Biochemist: Which surface does this minibinder cover on its target, glutathione S-transferase from Candidatus Liptonbacteria?

Target: MQTKKQNQKIILHACTKADWQKAQKDQEYKVSSLDSEGFIHCSEADTIIGVANSHWKGRLDLVLLIIDSVKVKSEIKYELDPKGGKIYPHIYGPLNLDAVIKVKDFLPNSNGIFDKSSLSFLKTKTAV

Starting binder: MSDEGLTELERRVVREAERYAAADDVPGLARLFNEYHEQLSPRVRERLLRMFERMVRRRRARQ

The two are predicted to dock like this:
């Protein structure tokens, strides 16, 4: 009856196209937050738009990494972010690229604001 | 912790949080918290965070 898709959780991470291209050459993804905070910031579909508008309004150079959390080798912790007051998944270490199952352009609307149309490539389940 | 003094919304959120905890659904509880945390009293908000921490601790102990 209940699906167990919670154990195979999709998490999301936005980065520049340039950073993704570098990760492909390096065969792993690292970002400065690993050095400064110890982890890579991630989101889920319900939080990524708010995060994007808080940090990246108007950016046209972003991609969204669609990550299968089951395949991530580094530890994932869901933690309260004191700045935003919400709980987010954090990857404590480099991201292995075989956990990235899809990479899509992540674009704002014509006003530079991210909204649901920025996630149109994600398959959302209607009524389950 | 007693449910006395909870609003109707808070009662429903606590019940849902208990369902996520019983199902060992960490992402589910996180999503519930993220949706309602601004509408919860500090007492209830802290209650949900304690439930979350206990669930994460139990999951680690089983690994």
């Amino acid at each position: 009856m209940q699906t167990k898709k919670q154990n195979q959780k999709i998490i999301l991470h936005a980065c520049t196209k340039a950073d993704w291209q570098k990760a492909q050459k390096d065969q792993e993804y690292k970002v400065s937050s690993l050095d400064s905070e110890g982890f890579i910031h991630c989101s889920e579909a319900d939080t990524i738009i708010g995060v994007a508008n808080s940090h990246w309004k108007g950016r046209l150079d972003l991609v969204l990494l669609i990550i299968d959390s089951v395949k991530v080798k580094s530890e994932i912790k869901y933690e309260l972010d004191p700045k935003g007051g919400k709980i987010y998944p954090h990857i404590y270490g480099p991201l292995n690229l075989d956990a990235v199952i899809k990479v899509k352009d992540f674009l704002p609307n014509s006003n530079g604001i991210f909204d649901k149309s920025s996630l149109s490539f994600l398959k959302t389940k209607t009524a389950v | 912790m007693s449910d006395e003094g909870l609003t109707e919304l808070e009662r429903r959120v606590v019940r849902e949080a208990e369902r996520y905890a019983a199902a060992d659904d960490v992402p589910g509880l996180a999503r519930l918290f993220n949706e309602y945390h601004e509408q919860l009293s500090p007492r209830v908000r802290e209650r949900l965070l304690r439930m979350f921490e206990r669930m994460v601790r139990r999951r680690r102990a089983r690994q």

Structural biologist: A patch of strands carrying Y78, L80, G85, K86 and I87, bordered by loops with the acidic E44 and D46. The binder lays its second and third helices against it. All structures and outcomes here come from a predictive model, so real binding may differ.

Biochemist: Would the binder substitutions R31Y/R45Y be worth keeping?

Structural biologist: No, predicted binding declines. In helix 2, R31 forms a salt bridge with target E44, whereas tyrosine only rests against target D46. In helix 3, Y45 grazes the target and the binder shifts. The lost charge pair is a plausible cause.

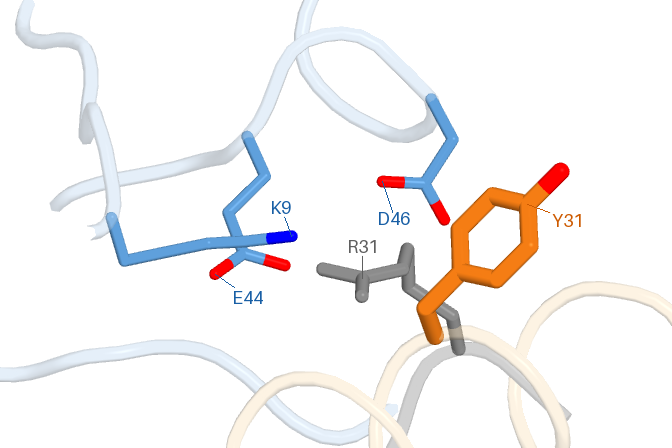
R31Y near target K9, E44 and D46, with the old side chain gray, the new one orange and target residues blue. Dashes in these pictures mark polar contacts in a single prediction; the description keeps to bonds found in a majority of the models.

Biochemist: Does N34L/L49W leave binding unchanged?

Structural biologist: No, predicted binding falls sharply, and the model cannot place the binder reliably. N34, in helix 2, normally hydrogen-bonds to the backbone of target I87, which a leucine side chain cannot do. Tryptophan may also be too bulky where L49, in helix 3, meets target L80.

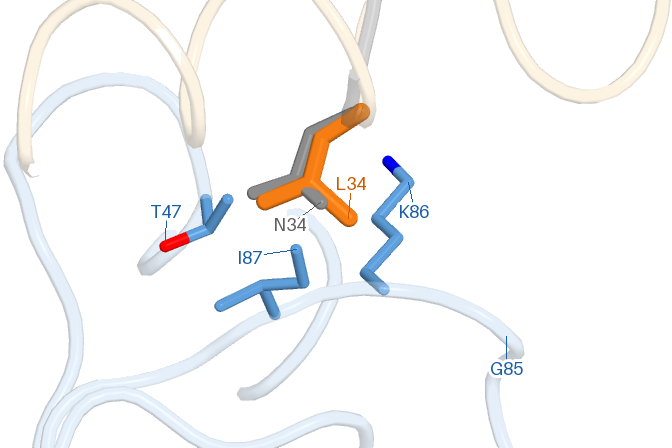
N34L laid onto the earlier pose, beside target T47, G85, K86 and I87.

Biochemist: True or false: P27G/F33V strengthens binding.

Structural biologist: False; it is predicted to be much weaker, with no dependable docking. In helix 2, P27 lies against target Y78, and F33 against target L80 and I87. Both replacements are smaller, so they probably strip away hydrophobic surface.

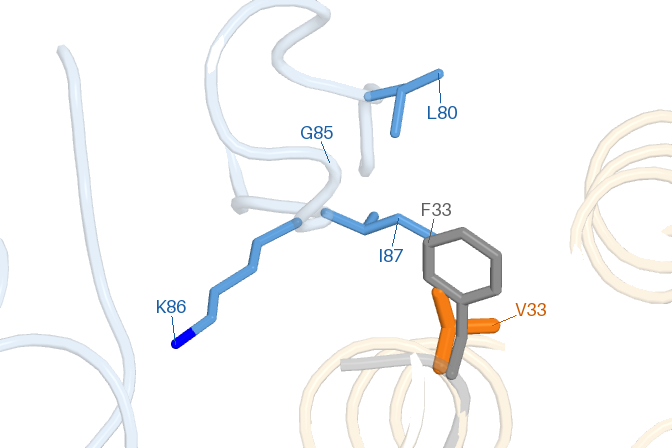
F33V near target L80, G85, K86 and I87.

Biochemist: What's the verdict on P27L/N34L?

Structural biologist: Strongly unfavorable in the prediction, and the binder's position is uncertain. Leucine again removes the amide that bonds to target I87, while also replacing the proline against target Y78. That makes N34L a suspect, though it never appears alone.

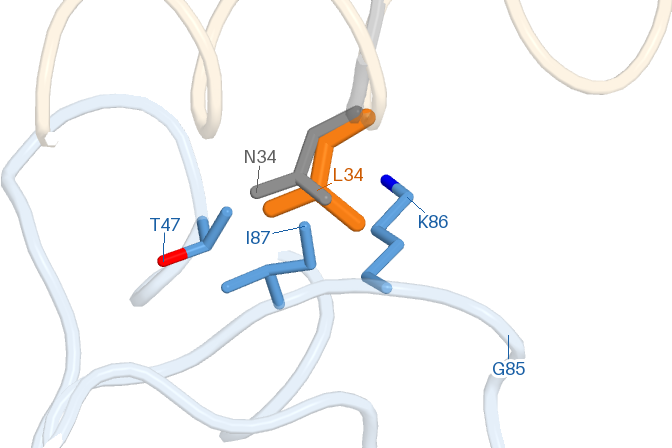
N34L overlaid on the earlier pose, with target T47, G85, K86 and I87.

Biochemist: Could R31L/F33M boost affinity?

Structural biologist: No, it likely reduces it greatly. L31 touches target E44 but cannot pair with its charge, and M33 keeps target I87 but loses L80. The binder shifts, bringing its N34 against target T47, which apparently cannot make up for the losses.

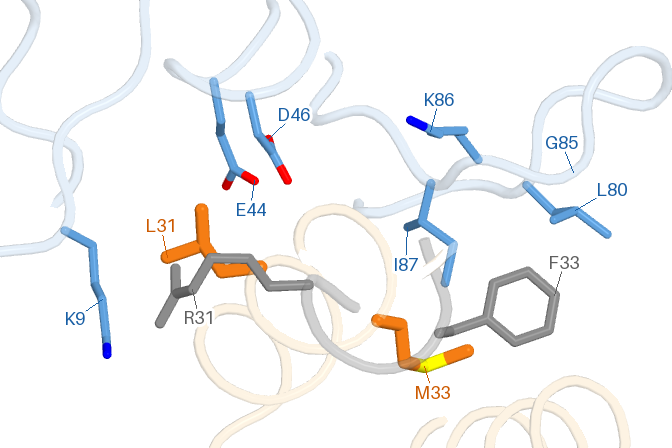
R31L/F33M with target E44, D46, L80 and I87.

Biochemist: Would V26I/H37E hurt how the binder sticks?

Structural biologist: No, it is predicted to help, and this becomes the running best. In helix 2, I26 keeps valine's contact with target Y78 using a slightly larger side chain. E37 trades histidine's hydrogen bond to the target G85 backbone for a salt bridge with target K86, and binder N34 gains a backbone hydrogen bond to that lysine. The charge pairing is an attractive explanation, but either substitution could contribute.

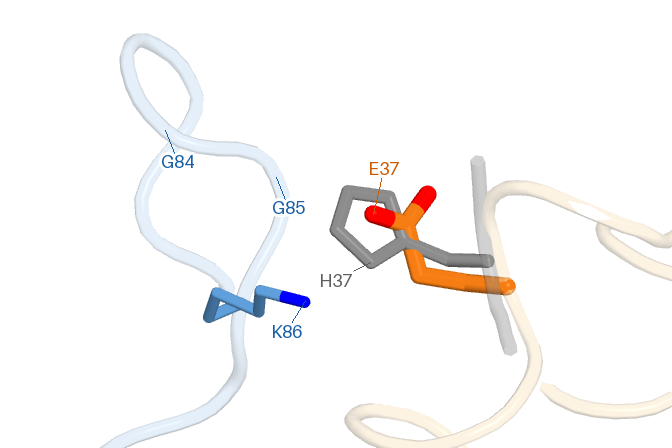
H37E beside target G84, G85 and K86.

Biochemist: Building on that, would R45G/F52H be worth adopting?

Structural biologist: No, expected binding declines steeply. In helix 3, H52 retains phenylalanine's contacts with target Y78 and I87 and even hydrogen-bonds to the Y78 backbone, but a polar ring may suit this greasy spot poorly. G45 loses arginine's faint touch on target L80 and G85, and glycine may loosen the helix.

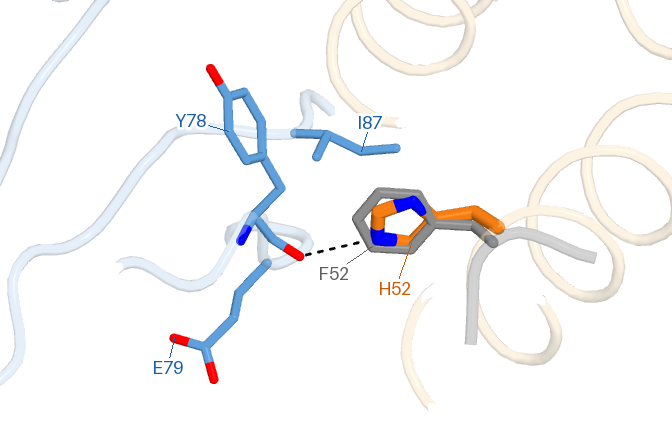
F52H near target Y78, E79 and I87.

Biochemist: Does Y20F/R31Y leave binding where it is?

Structural biologist: No, it goes down in the model. F20, in helix 1, only brushes target T3. Y31 lies against target D46 and K125, giving up arginine's contact with Q8 and its salt bridge to E44. As before, the ring seems a poor exchange for the charge.

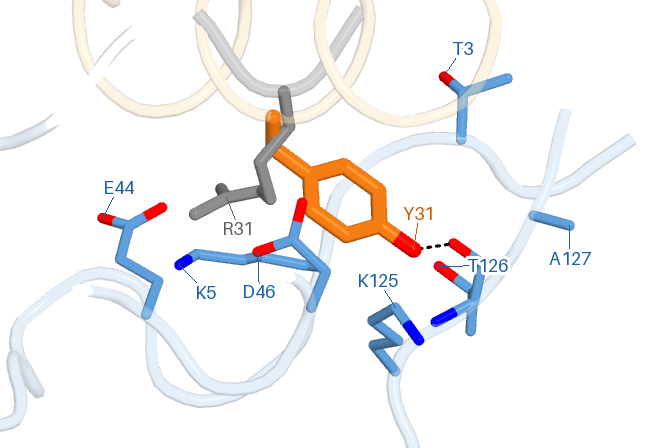
R31Y with target E44, D46 and K125.

Biochemist: True or false: P27E/F33Y improves binding.

Structural biologist: False; predicted binding is essentially unchanged, so the running best stays. E27 still meets target Y78 and adds a salt bridge to target K9. Y33 keeps target I87 but loses L80, and binder I26 slips off Y78. Gains and losses may cancel.

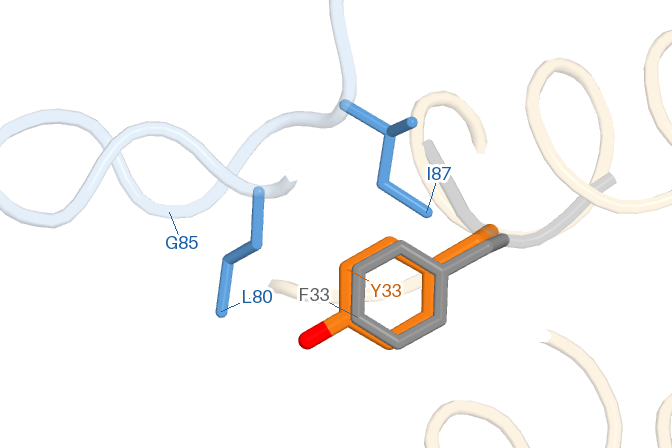
F33Y near target L80, G85 and I87.

Biochemist: What's the verdict on A30Y/F52M?

Structural biologist: Very unfavorable by prediction, with no trustworthy arrangement of the complex. Binder A30, in helix 2, and F52 both sit against target Y78 and I87. Tyrosine probably overfills the alanine's space, while methionine removes a flat ring from the same patch.

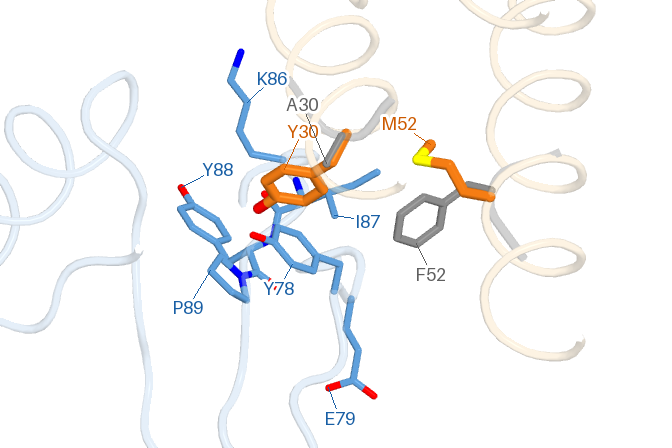
A30Y/F52M laid onto the earlier pose, near target Y78, I87 and P89.

Biochemist: Could P27F/F52Q raise affinity?

Structural biologist: No, it likely lowers it a great deal, and the model finds no convincing fit. Both original residues lean on target Y78. Phenylalanine may fit badly in the proline's place, and glutamine brings a polar amide to a hydrophobic contact.

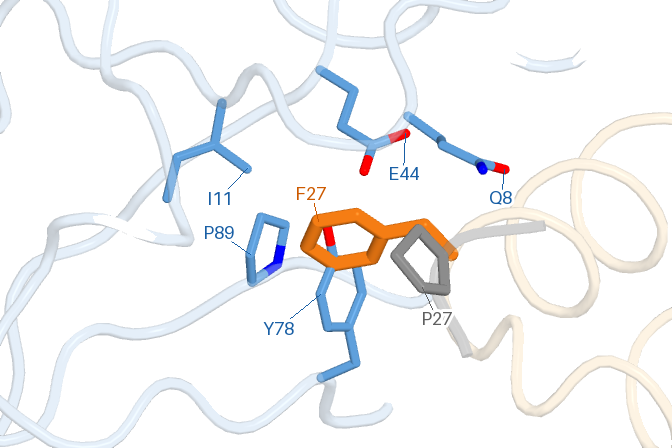
P27F overlaid on the earlier pose, near target Q8, E44, Y78 and P89.

Biochemist: Would D3Y/V44G hurt binding?

Structural biologist: No, it should help, according to the model, and it joins the running best. Neither binder position 3, in a loop, nor 44, in helix 3, touches the target steadily before or after. Their contacts don't explain the gain.

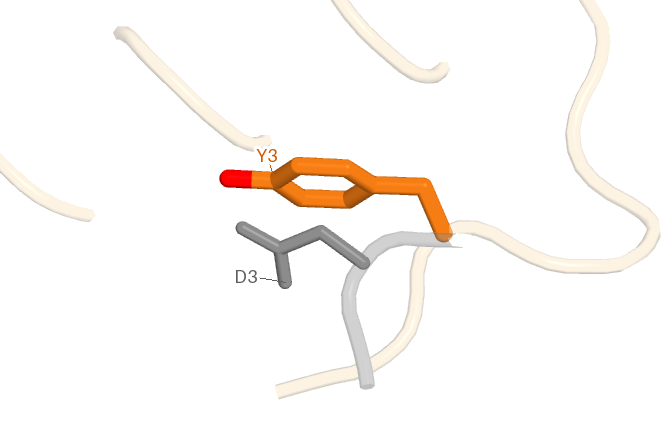
D3Y, with no target residue close enough to be drawn.

Biochemist: Would A23M/R45A be worth keeping?

Structural biologist: No, predicted binding drops a long way. In the running best, R45 now hydrogen-bonds to the backbone of target G85, and alanine cannot. M23, in helix 1, merely skims target Q6. The binder shifts: its N34 and E37 gain some packing, but F52 leaves target Y78 and I87. R45 may help hold helix 3 in place.

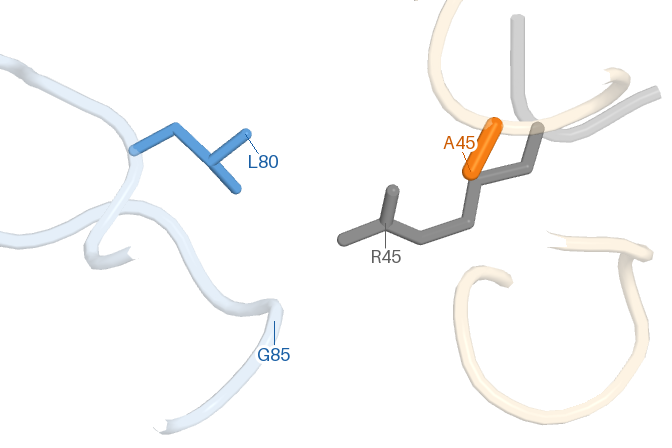
R45A near target L80 and G85.

Biochemist: Does R31D/F52M leave binding unchanged?

Structural biologist: No, computed binding goes far down. D31 finds a salt bridge with target K9 but puts a negative charge beside target E44, where repulsion is likely. M52 keeps target I87 and loses Y78. The binder moves, and its R45 lets go of target G85.

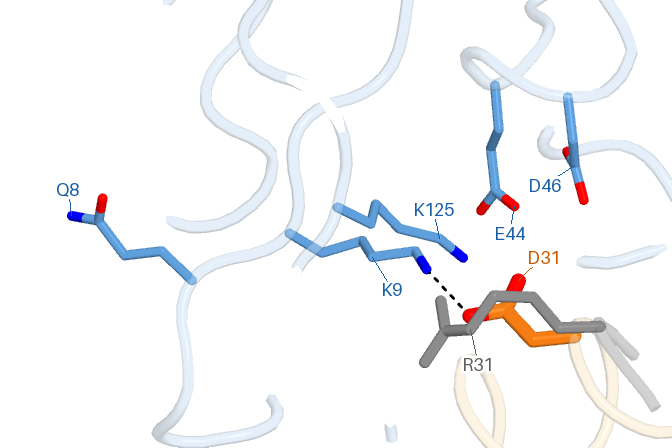
R31D among target K9, E44 and D46.

Biochemist: True or false: F33D/F52M strengthens binding.

Structural biologist: False; the prediction is much weaker binding, without a credible binding position. Both phenylalanines that cover target I87 are gone, and burying aspartate's charge against target L80 and I87 would probably be costly.

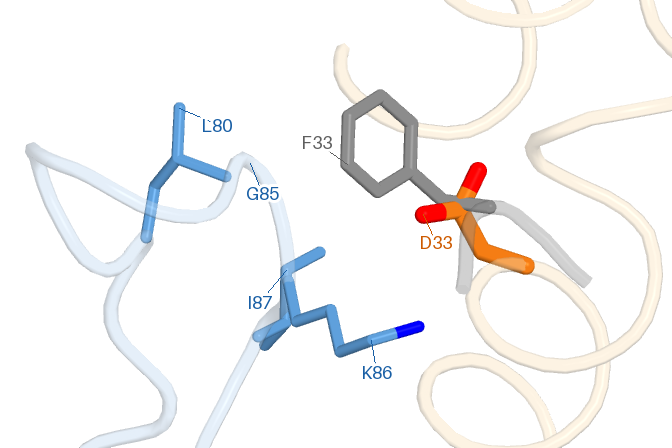
F33D near target L80, G85, K86 and I87.

Biochemist: What's the verdict on I26V/E37H?

Structural biologist: Unfavorable, with far weaker predicted binding. Restoring these starting residues shifts the binder: V26 leaves target Y78 and only grazes L80, while H37 ends up on Y78. The salt bridge to target K86 disappears, as do the hydrogen bonds from binder N34 to K86 and binder R45 to G85. This supports the I26/E37 pair without separating its members.

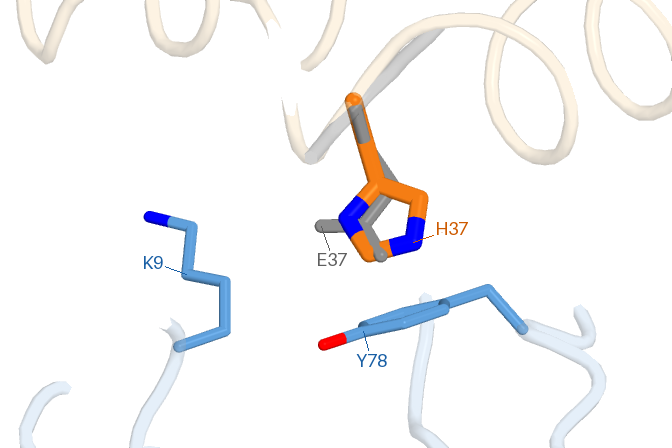
E37H with the old binder laid onto the new pose, near target K9 and Y78.

Biochemist: Could L29F/Q39R boost affinity?

Structural biologist: Yes, it likely does, and it is carried into the running best. Neither helix 2 position makes lasting contact with the target before or after, and binder F33 actually loses target L80. An effect within the binder is possible, but the contacts offer no explanation.

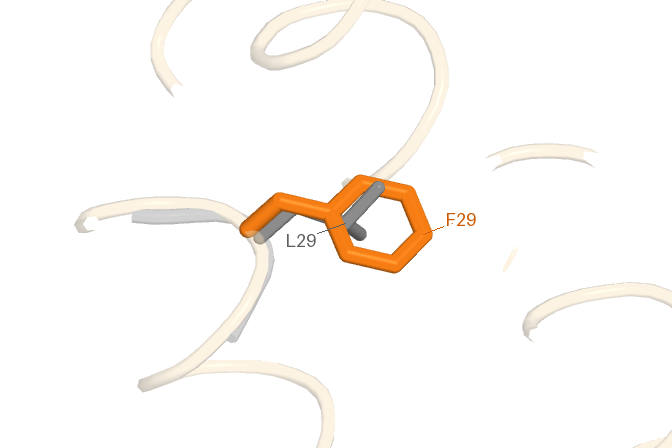
L29F, with no target residue near enough to be drawn.

Biochemist: Would I26K/R45K hurt how it sticks?

Structural biologist: Yes, it is predicted to hurt badly. K26 hardly reaches target Y78, where isoleucine sits snugly. K45 keeps the positive charge yet loses the hydrogen bond to target G85, suggesting that arginine's reach and shape matter there.

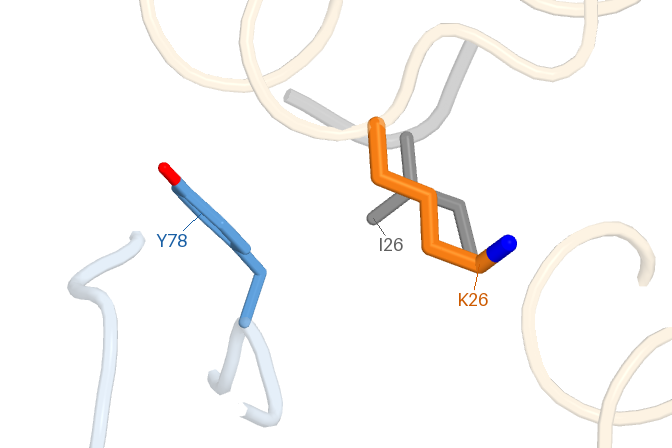
I26K beside target Y78.

Biochemist: Would A30V/A61R be worth adopting?

Structural biologist: No, modelled binding declines. V30 touches target Y78 and I87 just as alanine does, and position 61, at the end of helix 3, stays clear of the target. The contacts don't settle the cause, though branched valine may crowd the site and suits helices less well.

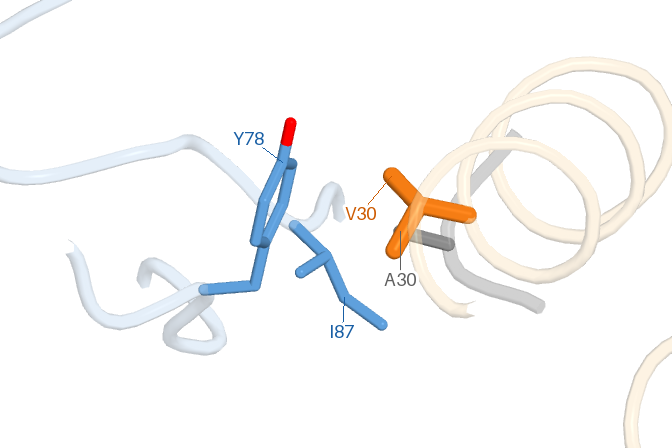
A30V against target Y78 and I87.

Biochemist: Which design comes out best overall?

Structural biologist: The one carrying D3Y/V26I/L29F/H37E/Q39R/V44G. Its predicted binding is far better than the starting binder's, and the model is confident in its interface.

Final binder: MSYEGLTELERRVVREAERYAAADDIPGFARLFNEYEERLSPRGRERLLRMFERMVRRRRARQ

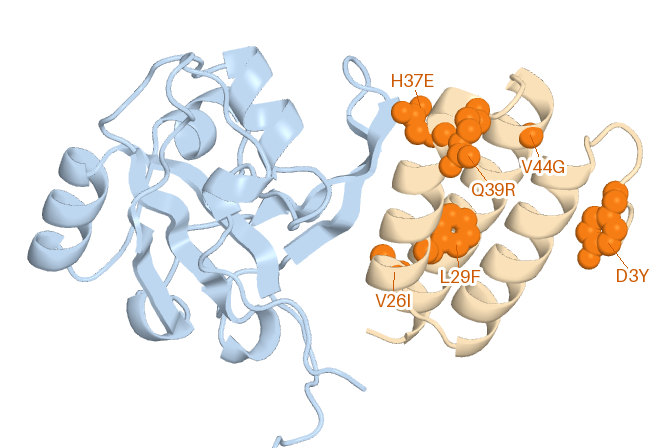
The final complex, with the target pale blue, the binder pale orange and side chains that differ from the start as orange spheres.

Biochemist: So what does this target want from a binder?

Structural biologist: The predictions favor a hydrophobic center over target Y78, L80 and I87. On the binder, that means isoleucine at 26, proline at 27, a small alanine at 30, leucine at 49, and aromatic rings at 33 and 52. Glutamate at 27 with tyrosine at 33 is tolerated.

Around that center, they favor specific polar partners: binder R31 for target E44, binder E37 for target K86, and binder N34 and R45 for the target backbone at I87 and G85. They disfavor enlarging position 30, putting a charge at 26 or 33, replacing F52 with a polar or flexible residue, and giving up either arginine or N34. Because the substitutions come in pairs, each of these preferences is an inference, and some predicted gains arise from positions that make no steady contact with the target.